User: How can a nanobody grip a surface where acidic side chains lie among aromatic and aliphatic ones? The target is a DUF4240 domain-containing protein from Micromonosporaceae.

Target: MGEATLSCSAVTVRSVDEYKFWGLIGECRQESGNNTELASRVLFRRLRTLDATGVTEFVRLWERARSRLSSWPVTDAACLLLGPVKEEDLCQIQDWIISYGRTAVERISADPDNLIDLAADAGNARAQWFDEFMTEAHIVVSGAWPLGYDPDGPEDLTGERADLRDPATAHRQFPRLAAFRHDHPERGLPELR

Starting nanobody: QVQLQESGGGLVQAGGSLRLSCTTSGFKSRSGFHSWFRQAPGEEREFVGAISVSELFLDYADSVKGRFTISRDNAKNTFYLQMNSLKTEDTAVYYCAKADYDKGPNEEEDPDYWGQGTQVTVSS

Predicted starting complex, target first:
Amino acid sequence: MGEATLSCSAVTVRSVDEYKFWGLIGECRQESGNNTELASRVLFRRLRTLDATGVTEFVRLWERARSRLSSWPVTDAACLLLGPVKEEDLCQIQDWIISYGRTAVERISADPDNLIDLAADAGNARAQWFDEFMTEAHIVVSGAWPLGYDPDGPEDLTGERADLRDPATAHRQFPRLAAFRHDHPERGLPELR
Amino acid sequence: QVQLQESGGGLVQAGGSLRLSCTTSGFKSRSGFHSWFRQAPGEEREFVGAISVSELFLDYADSVKGRFTISRDNAKNTFYLQMNSLKTEDTAVYYCAKADYDKGPNEEEDPDYWGQGTQVTVSS
Repeated sequence: MGEATLSCSAVTVRSVDEYKFWGLIGECRQESGNNTELASRVLFRRLRTLDATGVTEFVRLWERARSRLSSWPVTDAACLLLGPVKEEDLCQIQDWIISYGRTAVERISADPDNLIDLAADAGNARAQWFDEFMTEAHIVVSGAWPLGYDPDGPEDLTGERADLRDPATAHRQFPRLAAFRHDHPERGLPELR
Repeated sequence: QVQLQESGGGLVQAGGSLRLSCTTSGFKSRSGFHSWFRQAPGEEREFVGAISVSELFLDYADSVKGRFTISRDNAKNTFYLQMNSLKTEDTAVYYCAKADYDKGPNEEEDPDYWGQGTQVTVSS
């Protein structure tokens, strides 16, 4: 009982924290009526009801989700869907994906061609404020400016960059996104600037 | 390449209105305080106002309260200074600026990033 009880308690605490994290994100999406920009405002309101420890833990879990998306294949997929893409926009695009919840992050990190599933909302990929509202919520609940805060984007991407200027490479690695680009020739080049 | 670019300056008659724009680029985060400062010839640069993304942090210098309004266009990474009821004393080079959250918007912690400035001249 003793050792098993301690193990169960430790697992339960970790599971509840991650469960609450994704649960809150899902609730923000639902309350907003699936409106990405409004979901970021709902998150701001919800986070301001937590204490500073709660907001800090939420931000840490959000940063871990960003790390799961910090790869060249995911970045290449974003360039195909949203291109051209500026390096300063990468964090915002990751936040956009995270705002769709655990399943979206898991599917897109495992197979970045699945980013096509968000195409109807592509216009909002840069039109949301999750990072800024998390930071400002923390300031509100803690009453202090965050010392050493550095909201750097993902600078060290894992994996290998595809040559997206080569249509055969884009089609082979990202068949659904490549087809999308052929159907939408008015978009700019699928490049990271 | 972090950049802030002002536009919208010019010559206007006293009592008139002018709207300045500041477009930001090259920042990895859009967060922080976006602010306006101004500097008249021979004077020190002075704070005009600041705004955060949530707008919960919004402040103006006493000399412009009620006449100037700072706003944001979230979709364009642009923030604005709407100047109404302009006076000849408002003649200055206006700068947009950005400070990260770790510095706060107060006068003692100068912004990290500055635009090139745009001239506003108010004639009587």

Advisor: It has to cover hydrophobic patches while giving nearby carboxylates polar partners. All structures and binding effects here are computed, not measured. Each mutant is compared with the template, the best design so far. Numbering is sequential along each chain, without an antibody scheme.

User: What does S54F do?

Advisor: The binder's Ser54, in CDR2, lies against target Phe44 and Phe133 and hydrogen-bonds to Glu136 through both backbone and hydroxyl. The mutant ranks far worse. No reliable pose emerges; the ring loses the hydroxyl and probably crowds the site.

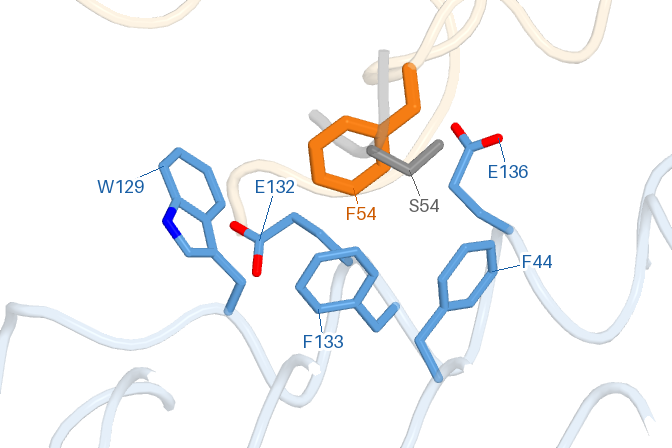
S54F near Phe44, Phe133 and Glu136, with the old side chain gray, the new one orange and target residues blue. Throughout, dashed lines are the polar contacts of just the one model drawn; the text follows the consensus of the predictions, so the two can differ.

User: And S52K?

Advisor: Ser52, in CDR2, also hydrogen-bonds to target Glu136. Lysine is predicted to be harmless but no improvement, so the template stays. It rests against Glu136 without that bond, and charge attraction may compensate.

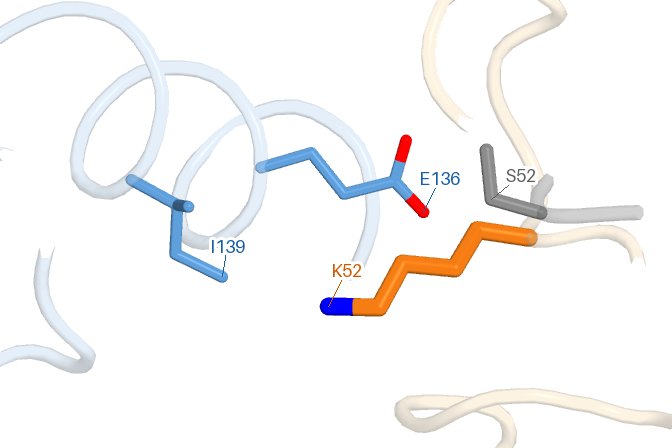
S52K beside target Glu136 and Ile139.

User: What about V53R?

Advisor: Val53 in CDR2 contacts target Trp129, Glu132 and Phe133, and its backbone bonds to Glu136. Predicted affinity is lower with arginine. The binder's placement is uncertain, but a charged group may suit this partly aromatic patch poorly.

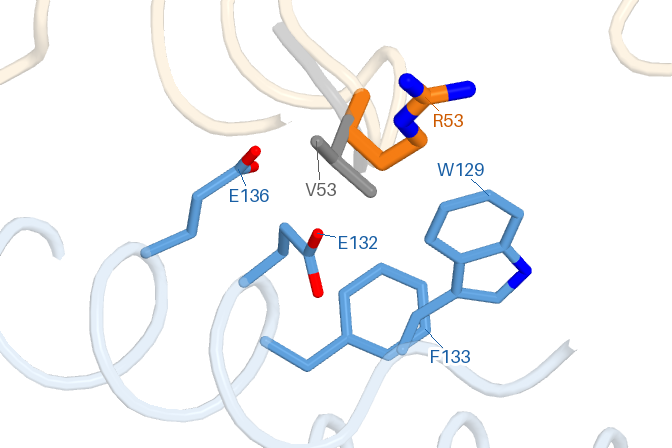
V53R among target Trp129, Glu132, Phe133 and Glu136.

User: How does S54K fare?

Advisor: It replaces the serine that bonds to target Glu136, and the predicted effect is strongly negative. There is no dependable pose. Opposite charge apparently cannot substitute for a compact hydroxyl.

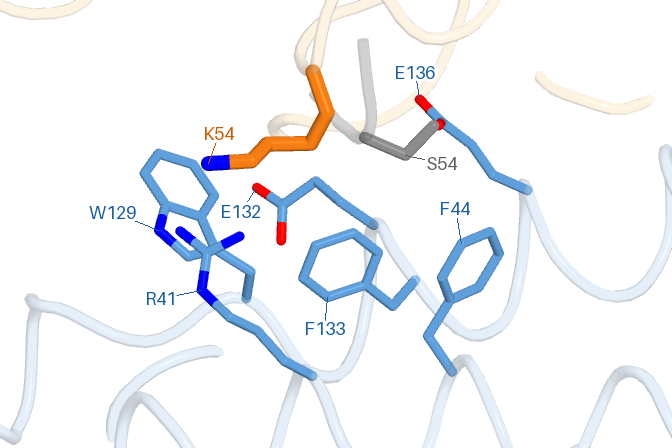
S54K with target Arg41, Phe44, Phe133 and Glu136.

User: And S54R/D102N?

Advisor: Besides that same serine, this changes CDR3's Asp102, which grazes target Trp145, Pro146, Gly148 and Tyr149. The pair ranks far worse, with no trustworthy pose. The earlier Ser54 mutants make arginine the suspect, although neither mutation is isolated.

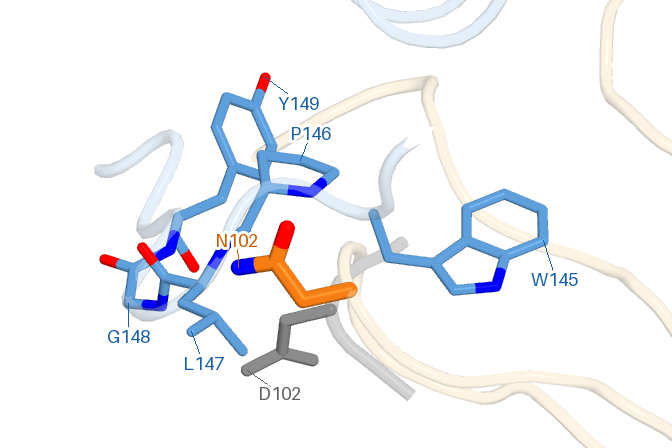
D102N, overlaid on the template's pose, near target Trp145 through Tyr149.

User: What happens with S54L?

Advisor: Leucine takes the serine's place beside target Phe44, Phe133 and Glu136. Predicted affinity is much lower, and the complex is poorly defined. Matching the hydrophobic neighbors seems to matter less than small size or hydrogen bonding.

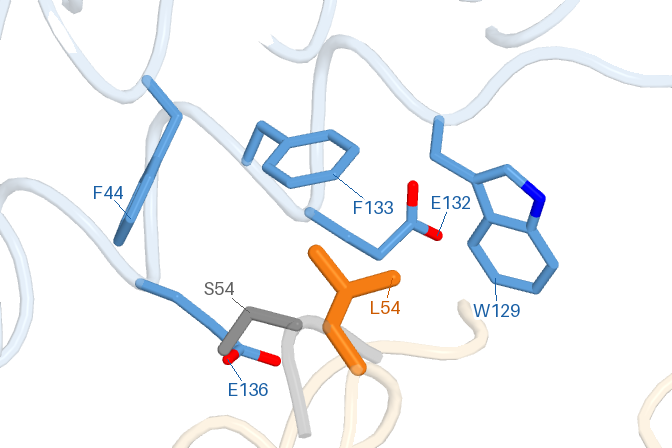
S54L beside target Phe44, Phe133 and Glu136.

User: What about F33W?

Advisor: Phe33 in CDR1 leans on target Trp145. The mutant ranks about the same and is not kept. Tryptophan meets the same partner, suggesting that the larger ring adds little.

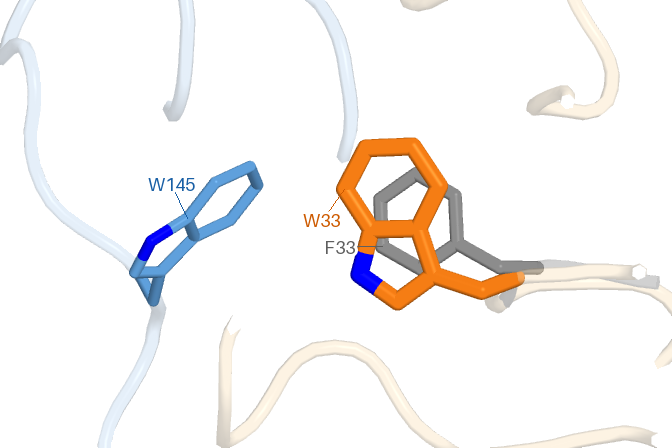
F33W next to target Trp145.

User: And G104L?

Advisor: Gly104 in CDR3 only brushes target Trp145. This mutation is predicted to be helpful and enters the template. Leucine reaches target Ile139 and Ala144, probably covering hydrophobic surface that glycine leaves open. Target Trp145 also trades binder Phe33 and Phe57 for Ser31 and Tyr101.

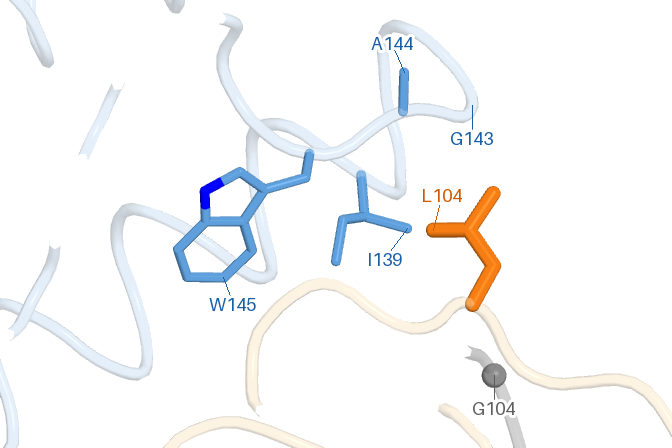
G104L with target Ile139, Gly143, Ala144 and Trp145.

User: What does K28T/F57Y do?

Advisor: Lys28 in CDR1 touches target Glu88 and Asp152, while Phe57 in CDR2 covers target Glu136, Ile139 and Val140. Together the mutations rank far worse. Neither new residue holds a consistent contact. Losing a positive charge near acids could hurt, as could adding a hydroxyl near hydrophobic residues, but the effects cannot be separated.

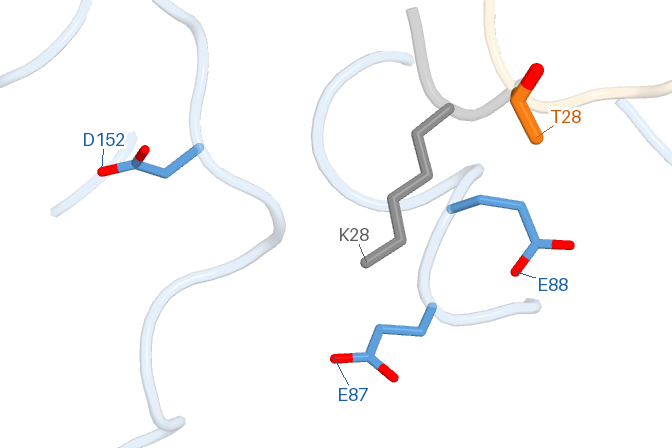
K28T near target Glu87, Glu88 and Asp152.

User: How about S52T?

Advisor: In the template, Ser52 still hydrogen-bonds to target Glu136. Threonine is predicted to be harmful. It only skims Glu136 and Trp145. Since flexible lysine is tolerated on the earlier template, branching close to the backbone may be the difficulty.

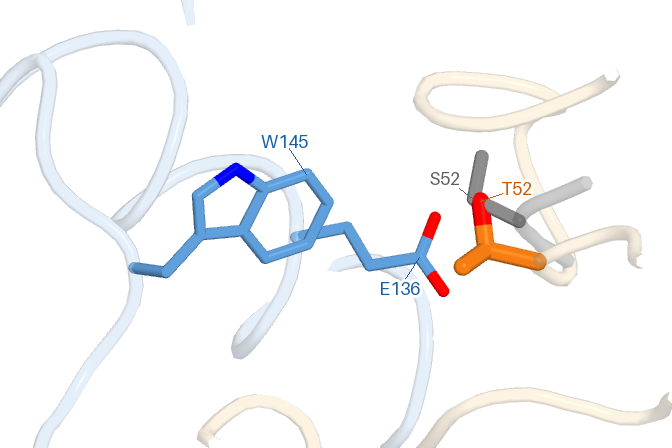
S52T beside target Glu136 and Trp145.

User: And F27H/V53F?

Advisor: Phe27 in CDR1 hardly reaches target Glu88, and Val53 sits on target Trp129, Glu132 and Phe133. Predicted affinity is higher, so both mutations carry forward. His27 contacts target Glu88 and hydrogen-bonds to Asp152, while Phe53 keeps valine's partners and backbone bond. A polar ring among acids and a phenyl among aromatics are both plausible gains, though neither can be credited alone.

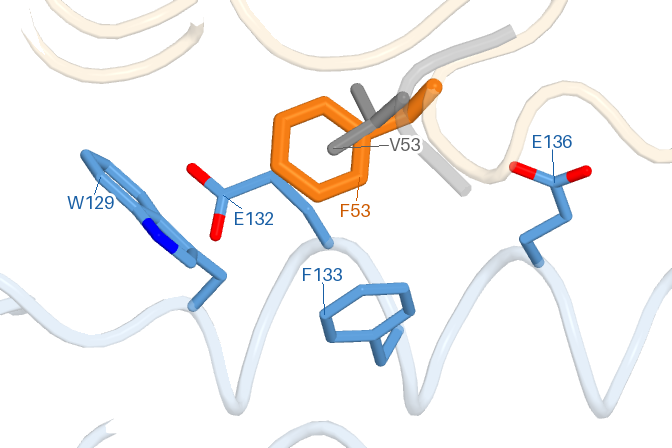
V53F among target Trp129, Glu132, Phe133 and Glu136.

User: What about S31H?

Advisor: Ser31 in CDR1 makes only glancing contact with target Asp131 and Glu132. The mutant ranks better and becomes the template. His31 hydrogen-bonds to target Asp131 and fits against Glu132, Trp145 and Pro151, probably spanning a gap too wide for serine.

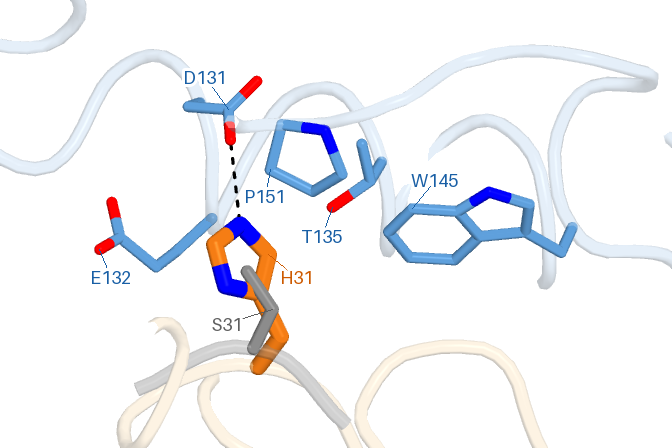
S31H with target Asp131, Glu132, Trp145 and Pro151.

User: How does R30Y fare?

Advisor: Arg30 in CDR1 lies along target Trp129 and Glu132. The predicted effect is large and negative. Tyrosine keeps both neighbors, but binder Lys28 shifts its salt bridge from target Asp150 to Asp131, and binder His31 leaves target Trp145. Arginine's charge or flexibility may help seat the loop on this acidic surface.

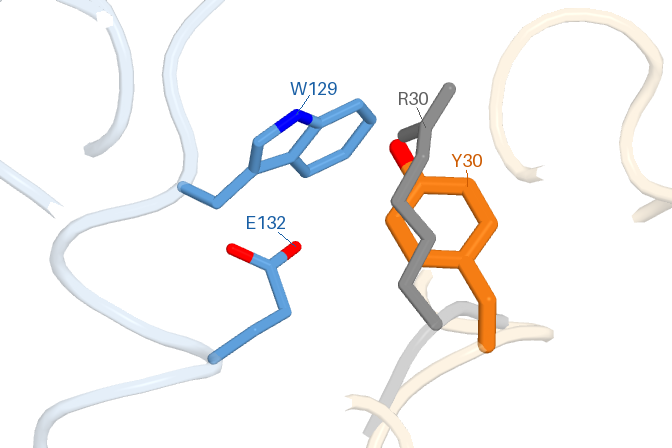
R30Y against target Trp129 and Glu132.

User: And D102G?

Advisor: Asp102 in CDR3 now rests on target Trp145. With glycine, predicted affinity is lower. That contact nearly vanishes, and CDR1 loses interactions too, including the salt bridge from Lys28 to target Asp150. A looser CDR3 might unsettle the neighboring loop.

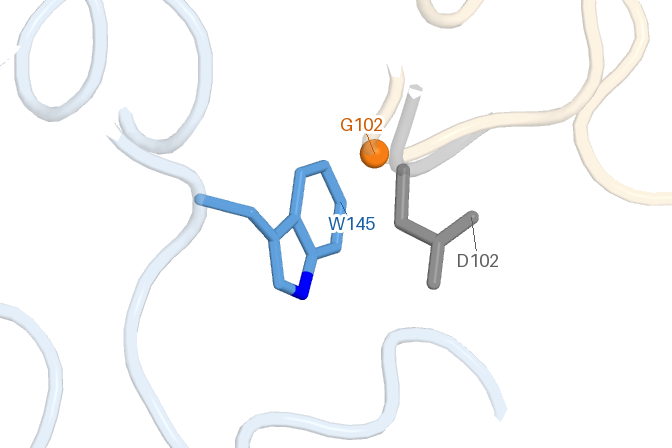
D102G next to target Trp145.

User: What does S54H/L56T do?

Advisor: In CDR2, Ser54 bonds to target Glu136 beside Phe44 and Phe133, and binder Leu56 also touches Phe44. The mutant ranks far worse. His54 retains the backbone bond but not the side-chain one. Thr56 gains a bond to Glu136, yet binder His27 loses target Glu88 and Asp152. Bulk at position 54 may shift the binder, consistent with the other substitutions there, but L56T could contribute.

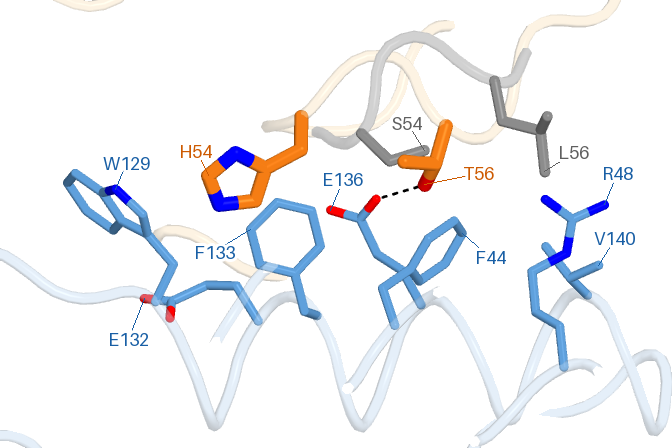
S54H/L56T near target Phe44, Arg48, Phe133 and Glu136.

User: Which design ranks best overall?

Advisor: The one carrying F27H/S31H/V53F/G104L, which ranks far better than the start and has a confidently predicted interface.

Its sequence: QVQLQESGGGLVQAGGSLRLSCTTSGHKSRHGFHSWFRQAPGEEREFVGAISFSELFLDYADSVKGRFTISRDNAKNTFYLQMNSLKTEDTAVYYCAKADYDKLPNEEEDPDYWGQGTQVTVSS

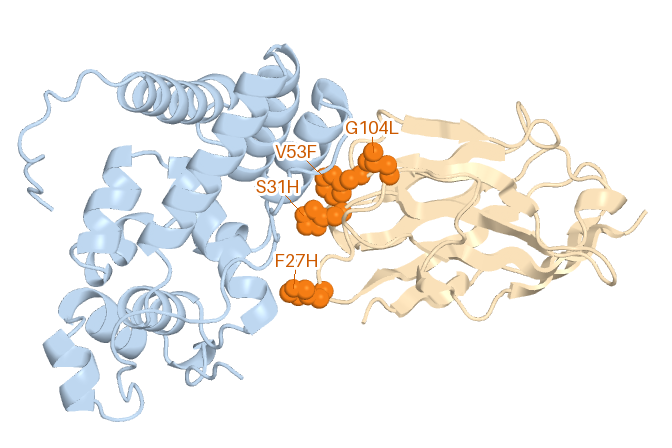
The final complex, with the target pale blue, the binder pale orange and the mutated side chains as orange spheres.

User: What does this target want from a binder?

Advisor: The predictions favor a CDR2 built around target Glu136, with serines at binder positions 52 and 54 supplying hydrogen bonds. Around them belong hydrophobic side chains: Phe53 against target Trp129 and Phe133, Leu56 against target Phe44, and Phe57 against target Val140.

In CDR1 they favor hydrogen-bonding and positive side chains, with His27, Lys28, Arg30 and His31 facing the target's acids, although positions 27 and 28 change only in paired mutations. In CDR3, Tyr101 and Asp102 cover target Trp145, and leucine at 104 reaches target Ile139.

Above all, the predictions argue against a bulky residue at binder position 54, whether positive or hydrophobic. They also disfavor tyrosine at 30, threonine at 52, arginine at 53, glycine at 102 and the K28T/F57Y pair.